# Mutating a nanobody against a bacterial Hpt domain protein

Target Hpt domain: MNFNEMAETIGLDEQDFREMAELFVSVGVADLDKLREAYANRNCQGVVMSAHSLKGASANLGFNDIYEIARRVEADARAQKLDGAGEAIGELERKLAGISAALGHH

Starting nanobody (VHH): EVQLQASGGGLVQAGGSLRLSCAASRSLLRFGTMGWYRQAPGKQRELVASINLPGITDYPDSVKGRFAISRDNAENTVYLQMNSLKPEDTAVYYCNTENLRRNEFWGQGTQVTVSS

The predicted pose of the binder on its target:
């Protein structure tokens, strides 16, 4: 993971980008918890809302793999389809943990 | 204190142009989506343009092709170029930013009045 390259893409220095990535992980974990709870309750609107939030945050920082997963989950939930959401939650958890590790948290 | 201030409004004849600007302190611009909204008397506030950190934009059909949003991340400033103005564009225009914690910050509005 190249935080300096990602920072340059959006016009930030690396330290500012790292601060945003810290916030993104914190917010992302909270959104993922909401997504997991909504999925467990088969609450499609709750899945839409939490996936939408994660999609927007990931787009801002250029975490494109997280963005694509969240976009797919949101679109499927709007169509009242939750079949892939369980696997997506696992993928999102691993990716958030990967960013956290790259920031120096273990 | 107010951390976002929209400026550049005024009175213009139909068909004219205006350029709005909105500057934010770096601490308020926490790398989120920035946008312009407008509110005419008796109407709900509506999105006019948004732009995220990478520069991806979004516009409602009512202004698409006439308005252009841009941002300068180094200067923490967002701009709205408004062309081919119509009387229906008359409103108070507000700039807004939303940080990753989903806290919204709103500027004081600037009046745009388009006369026929």
């Amino acid at each position: 993971m190249n935080f300096n390259e990602m920072a340059e893409t959006i016009g930030l220095d690396e330290q500012d980008f790292r601060e945003m990535a810290e916030l993104f992980v914190s917010v992302g974990v909270a959104d993922l918890d909401k997504l997991r709870e909504a999925y467990a309750n088969r609450n499609c609107q709750g899945v839409v809302m939490s996936a939408h939030s994660l999609k927007g945050a990931s787009a801002n920082l250029g975490f494109n793999d997280i963005y694509e997963i969240a976009r797919r989950v949101e679109a499927d939930a709007r169509a009242q389809k939750l079949d892939g959401a369980g696997e997506a939650i696992g993928e999102l958890e691993r990716k958030l943990a990967g960013i956290s590790a790259a920031l120096g948290h273990h | 204190e107010v951390q976002l201030q929209a400026s550049g409004g005024g009175l213009v004849q139909a068909g004219g142009s205006l350029r709005l600007s909105c500057a934010a302190s770096r601490s308020l611009l926490r790398f989120g989506t920035m946008g312009w909204y407008r509110q005419a008397p008796g109407k709900q506030r509506e999105l006019v343009a948004s732009i995220n950190l990478p520069g991806i934009t979004d516009y409602p059909d009512s202004v698409k092709g006439r308005f252009a949003i841009s941002r300068d991340n180094a200067e923490n400033t967002v701009y709205l170029q408004m062309n081919s103005l119509k009387p229906e564009d008359t409103a108070v225009y507000y700039c807004n930013t939303e940080n990753l914690r989903r806290n919204e910050f709103w500027g004081q509005g600037t009046q745009v009045t388009v006369s026929s």

The site was mostly helical. It combined a hydrophobic patch (target M20, L23, F24, V27, A57 and L61), the polar target residues S53 and N60, and the stretch from target I10 through a short loop to D16. In the starting binder, L100 and R101 of CDR3 lay on the patch, L53 and P54 of CDR2 sat against target I10 and N60, and in CDR1, F31 met target M20 while T33 hydrogen-bonded to target N60.

Numbering is sequential along each chain, with no antibody scheme. All structures and outcomes were computed, so each verdict reflects a prediction and not a bench measurement. Each variant was made from, and compared with, the best design so far, called the reference.

## 1. R30I + L100V

R30I + L100V was predicted to be harmful. Binder L100 had rested against target M20, L23, F24 and A57, whereas R30 only grazed target M20. The variant could not be placed reliably. Valine may be too short to fill the patch, but its effect cannot be separated from that of R30I.

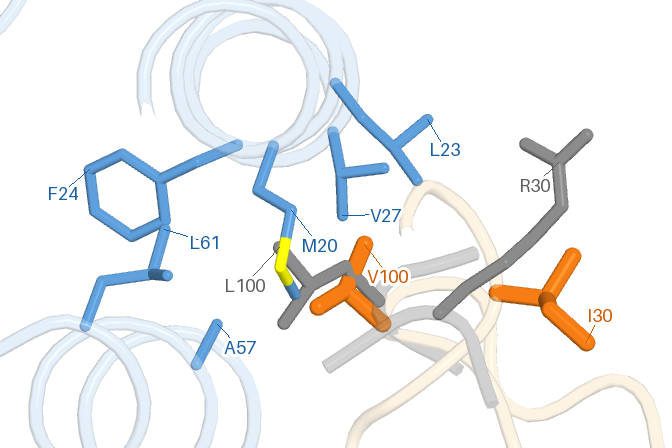
R30I + L100V near target M20, L23, F24 and A57, with old side chains in gray, new ones in orange and target residues in blue. Only one of the repeated predictions is pictured each time, with dashes for its possible hydrogen bonds; the text counts only contacts that most of the models share.

## 2. F31Q + G32R

By the model, F31Q + G32R made the nanobody much less likely to bind. Binder F31 had leaned on target M20 and G32 had brushed target N60, and no trustworthy complex emerged afterwards. An arginine may not fit where glycine sat so close to the target, though the lost aromatic ring could also have contributed.

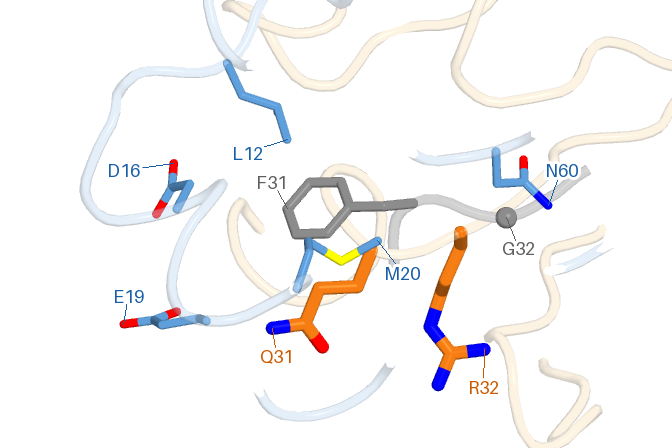
F31Q + G32R with target L12, D16, E19, M20 and N60.

## 3. L53W + R102E

L53W + R102E was predicted to be very harmful. Binder L53 had fitted against target I10 and N60, with a backbone hydrogen bond to the latter, while R102 just reached target S53. The new binding mode was uncertain, so crowding by the much larger tryptophan is only a plausible reading.

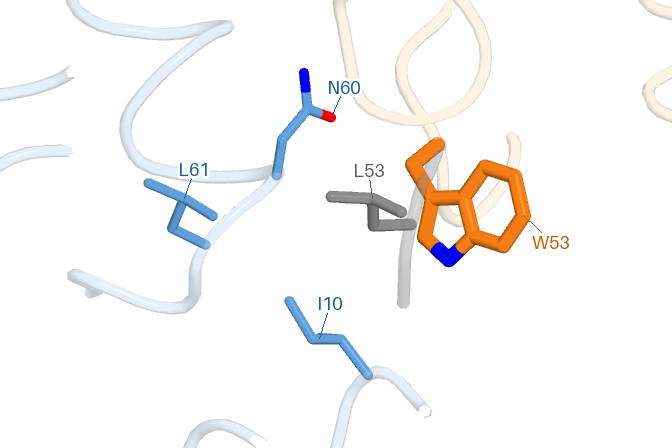
L53W beside target I10, N60 and L61.

## 4. E104Q

E104Q was predicted to be helpful and was carried forward into a new reference. Neither glutamate nor glutamine at this CDR3 position kept a consistent contact with the target, so the contacts do not explain the gain. Removing a negative charge might suit a target that is acidic overall, but that is speculation.

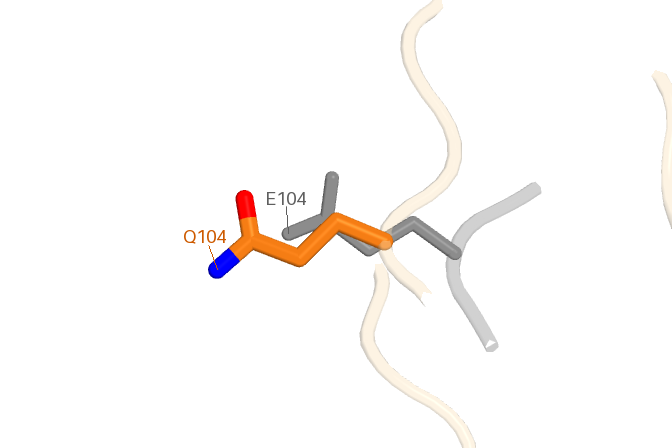
E104Q, with no target residue near enough to draw.

## 5. T33A + R102G

With T33A + R102G, modelled binding became much less likely. In the new reference, binder T33 touched target N60 lightly and R102 lay against target S53. The variant had no dependable placement. Both mutations removed polar side chains facing polar partners, and glycine may also have loosened CDR3.

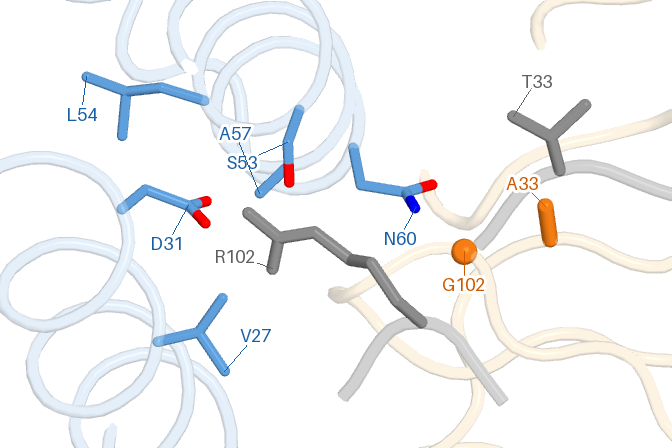
T33A + R102G with target V27, S53, A57 and N60.

## 6. L29R

L29R was predicted to be harmless but no improvement, so the reference stayed. Binder L29 had skimmed target L12 and M20. Arginine settled against target L12 and hydrogen-bonded to the backbone of target G11, while binder L100 lost its contact with target A57. The gain in CDR1 may have been offset by the loss in CDR3.

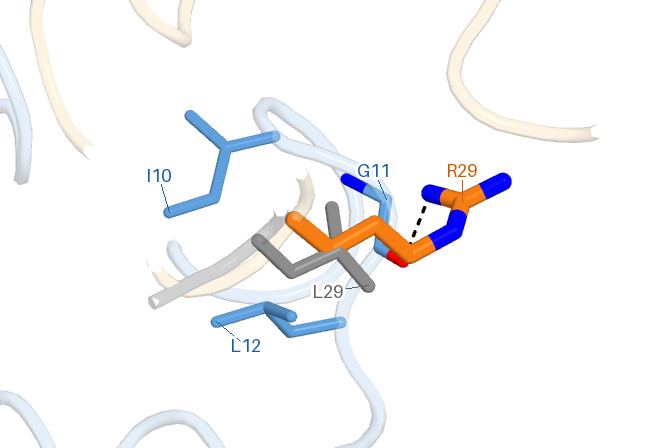
L29R next to target I10, G11 and L12.

## 7. R30N + L100V

The model rated R30N + L100V less likely to bind. Binder R30 had made only glancing contact with target E19 and M20, while L100 covered target M20, L23 and A57. No reliable complex was obtained. L100V had now fared poorly with two different partners, which casts suspicion on valine, although both variants also removed R30.

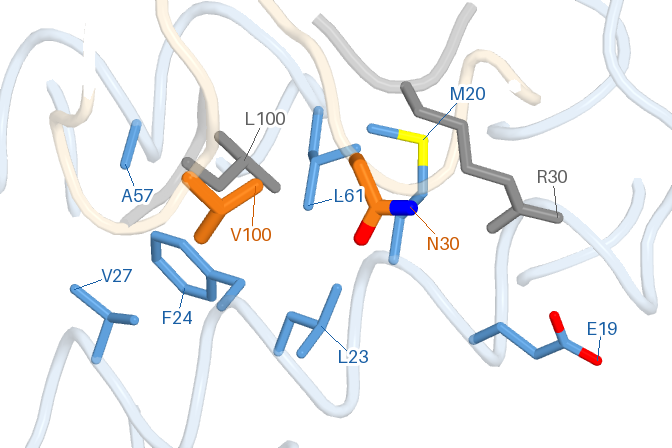
R30N + L100V among target E19, M20, L23, F24 and A57.

## 8. L100N

On its own, L100N was predicted to be very harmful. The binder's leucine had been seated on target M20, L23 and A57, and without it the model found no convincing arrangement. Asparagine is close to leucine in size, but its amide is costly to bury without hydrogen-bond partners. This position therefore seems to need a hydrophobic side chain.

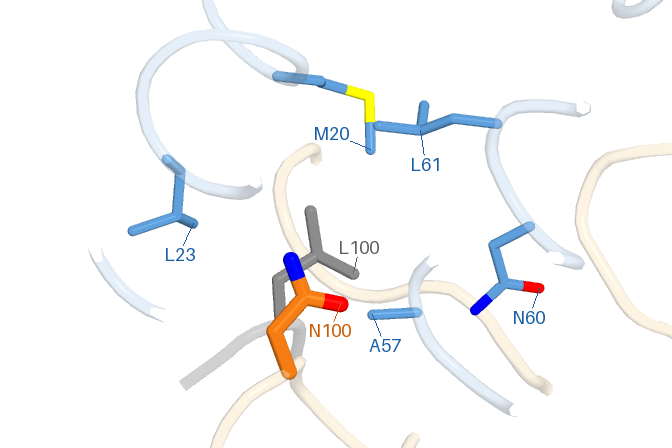
L100N with target M20, L23, A57, N60 and L61.

## 9. R102V

R102V came out as harmful in the prediction. Binder R102 had rested on target S53, and the valine variant could not be positioned with confidence. A short, branched, nonpolar side chain is probably a poor partner for the serine hydroxyl.

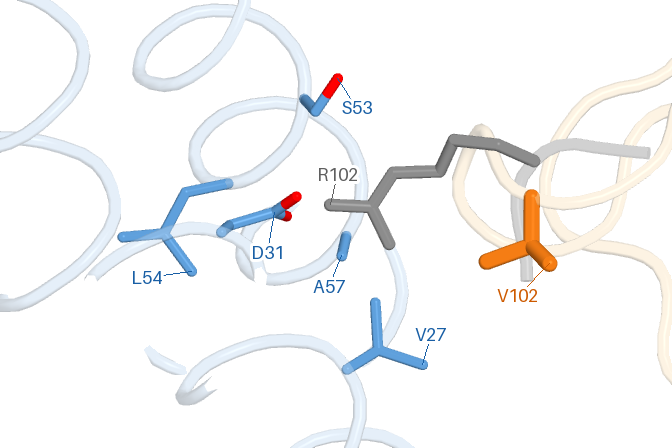
R102V laid onto the earlier design's pose, near target V27, D31, S53 and A57.

## 10. F31A + R102E

F31A + R102E was more likely to bind, by the model, and both mutations joined E104Q in the reference. Binder E102 kept arginine's contact with target S53 and added a hydrogen bond to it. F31 had no stable contact in the outgoing reference, A31 grazed target M20, and binder L53 now reached M20 too.

The hydrogen bond, the room freed by alanine, or both could account for the gain. Since R102E was acceptable here, L53W looks the likelier culprit in variant 3.

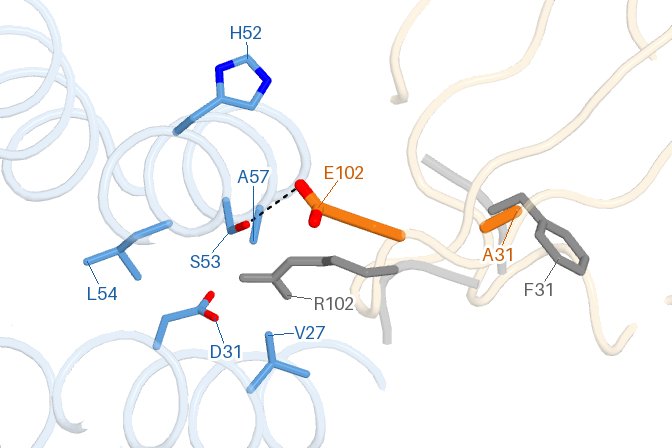
F31A + R102E with target V27, D31, H52, S53 and A57.

## 11. P54K

The prediction for P54K was strongly harmful. Binder P54 had sat snugly on target I10 and N60, whereas lysine only brushed those residues and target A59, G62 and N64. A new salt bridge between binder R26 and target D16 did not compensate. Proline probably supplies both a compact contact surface and a constraint on the shape of CDR2.

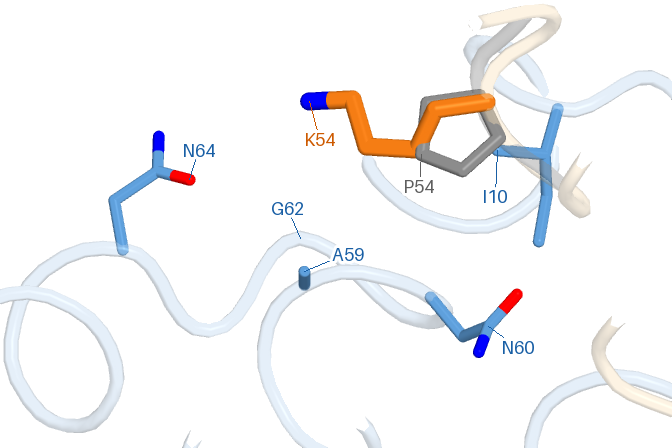
P54K beside target I10, A59, N60, G62 and N64.

## 12. G32Y

G32Y left the nanobody less likely to bind, according to the model. Tyrosine pressed against target N60, which glycine had hardly reached. Elsewhere, binder L100 lost target M20, binder R101 lost target V27, and binder E102 lost its hydrogen bond to target S53. The ring seems to have made its own contact at the cost of unseating CDR3.

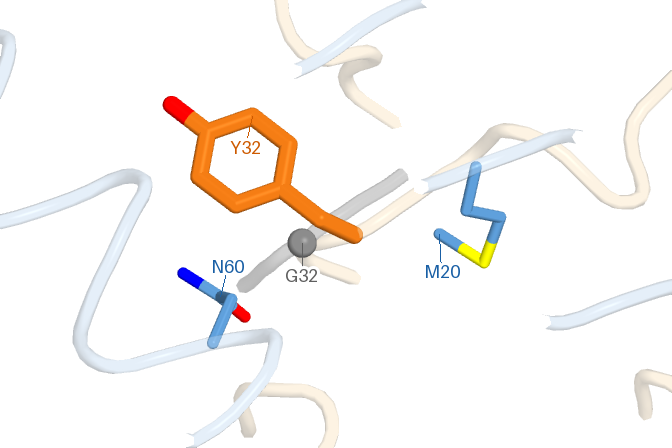
G32Y with target M20 and N60.

## 13. N52E + L100M

N52E + L100M was predicted to be very harmful. Binder L100 had spanned target M20, L23, F24, A57, N60 and L61. Methionine added target V27 but gave up M20, A57 and N60. Binder N52 had grazed target A59 and N60, and glutamate grazed only the latter.

Binder R30 also gained target L23, while P54 lost target I10. This suggests a shifted interface, for which either mutation could be responsible.

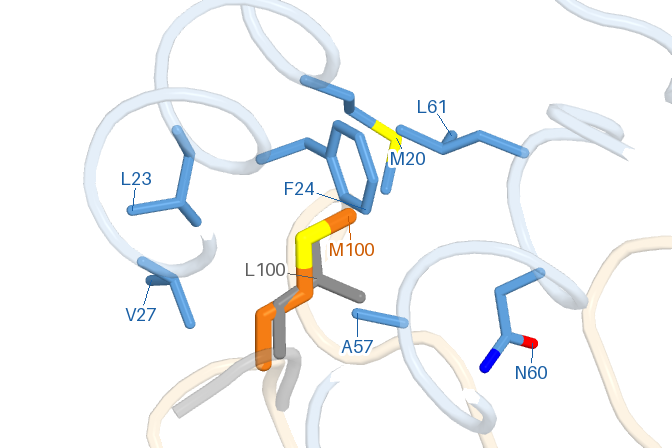
L100M among target M20, L23, F24, V27, A57, N60 and L61.

## 14. E102N

E102N was harmless in the model, finishing about level with the reference, which kept E102. Asparagine preserved the hydrogen bond to target S53 without the close packing, and binder R26 gained a salt bridge to target D16. Hydrogen bonding may thus matter more at position 102 than negative charge.

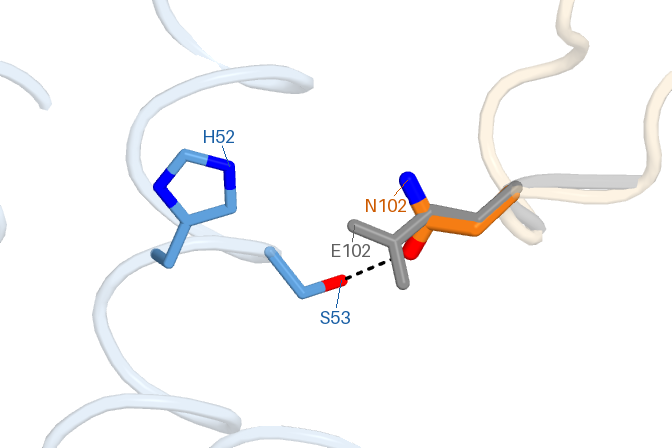
E102N next to target H52 and S53.

## 15. R30Y + P54F

R30Y + P54F made binding far less likely, by the model. Binder R30 had scarcely touched target M20, while P54 lay against target I10 and N60. The variant's placement was too uncertain to read. Losing proline would fit the P54K result, but the tyrosine may share the blame.

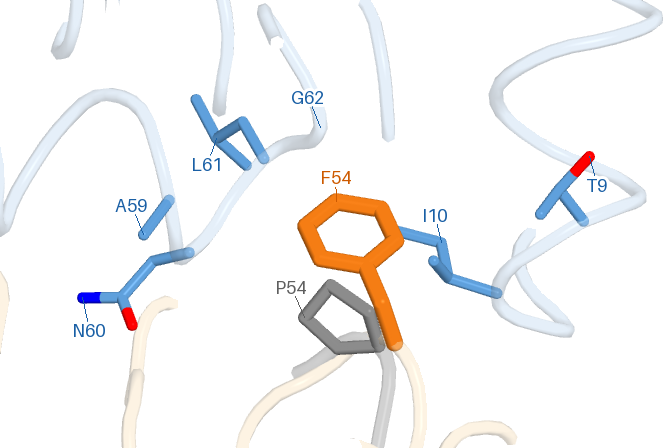
P54F with target I10, A59, N60 and L61.

## 16. N52Q

N52Q was predicted to be harmful. Binder N52 had lightly touched target A59 and N60. Glutamine retained only the touch on N60, and binder R30 moved onto target M20. These small changes do not clearly explain the loss, though a longer side chain may fit poorly here, as N52E also hinted.

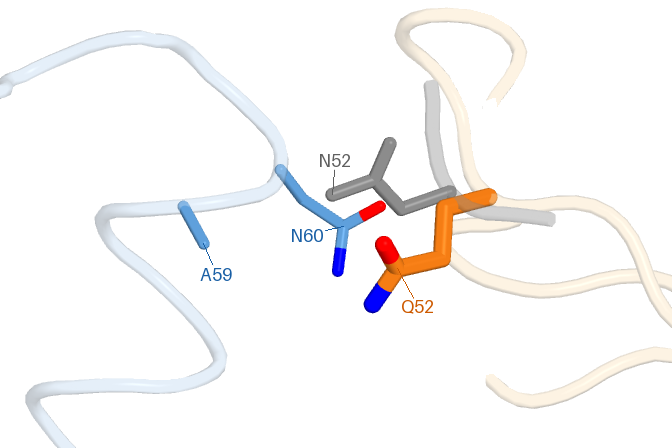
N52Q beside target A59 and N60.

## 17. L29F + I56T

L29F + I56T was predicted to be very helpful and became the reference. Binder L29 had brushed target D16 and M20, yet F29 made no persistent target contact, and neither did isoleucine or threonine at position 56.

The contacts changed elsewhere. Binder R26 formed a salt bridge with target D16 and R30 settled on target L12, while binder L53 left target M20 and framework N73 lost its hydrogen bond to the backbone of target I10. An indirect effect on loop shape is plausible, but neither mutation was tested alone.

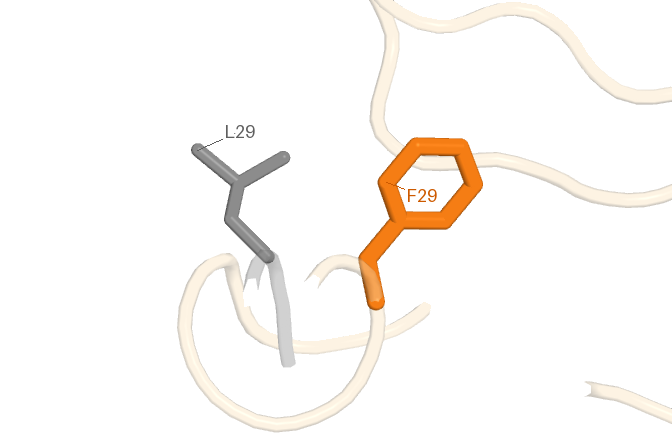
L29F, with the old binder laid onto the new pose and no target residue close enough to draw.

## 18. G32Y

On the updated reference, G32Y was predicted to be very harmful. Where glycine had just reached target N60, tyrosine contacted target M20, N60 and L61 and hydrogen-bonded to the M20 backbone. Binder L53 and N73 regained the contacts lost in variant 17, and L100 reached target V27.

However, binder R30 lost target L12, P54 lost target I10, and T33 lost its hydrogen bond to target N60. As in variant 12, the added bulk apparently displaced contacts worth more than those it created.

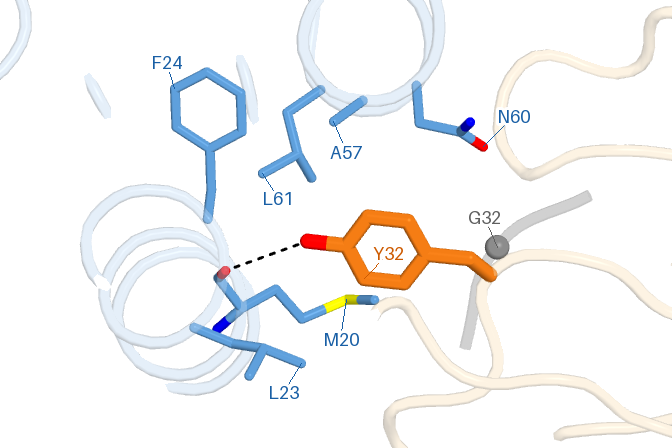
G32Y among target M20, L23, F24, A57, N60 and L61.

## 19. R30Y + T33N

The model judged R30Y + T33N much less likely to bind. Binder R30 had lain on target L12 and formed a salt bridge with target D16, while T33 hydrogen-bonded to target N60. No credible complex remained. Tyrosine cannot replace the positive charge, and asparagine presents its polar group differently from threonine, so either change could have mattered.

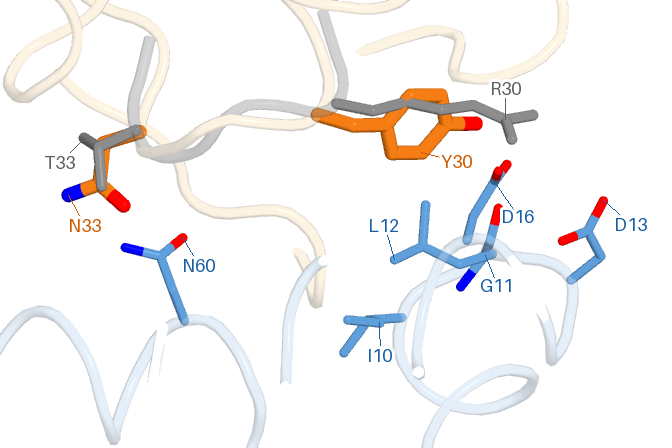
R30Y + T33N laid onto the earlier design's pose, near target L12, D13, D16 and N60.

## The best design and what this target wants

The best design was variant 17, carrying L29F + F31A + I56T + R102E + E104Q. By the model it was far more likely to bind than the start, and its interface was predicted with confidence.

Final nanobody: EVQLQASGGGLVQAGGSLRLSCAASRSLFRAGTMGWYRQAPGKQRELVASINLPGTTDYPDSVKGRFAISRDNAENTVYLQMNSLKPEDTAVYYCNTENLRENQFWGQGTQVTVSS

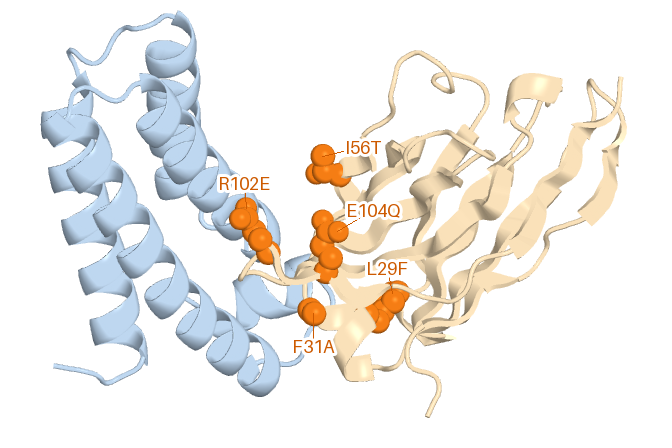
The final complex, with the target in pale blue, the binder in pale orange and side chains that differ from the start as orange spheres.

The predictions favored a hydrophobic anchor with polar contacts around it. Leucine at binder position 100 covered target M20, L23, F24, A57, N60 and L61, with binder R101 alongside on target L23 and V27. Asparagine at 100 was strongly disfavored, and valine and methionine appeared only in losing pairs. Binder position 102 suited a hydrogen-bond partner for target S53, either glutamate or asparagine, while valine did poorly.

Around target I10 and N60, the model preferred the original close fit of binder L53 and P54, with T33 hydrogen-bonding to target N60, glycine at 32 and asparagine at 52. At the acidic edge, the favored design used arginines: binder R26 paired with target D13 and D16, and R30 with target D16. The R26 bridge to D16 also appeared in neutral and harmful variants, so it was not sufficient by itself.

The predictions argue against bulk at binder position 32 and probably 53, a longer side chain at 52, replacing P54, and a polar residue at 100. They also favor exploring positions just outside the interface, since F29, T56 and Q104 all arrived in improved variants without steadily touching the target.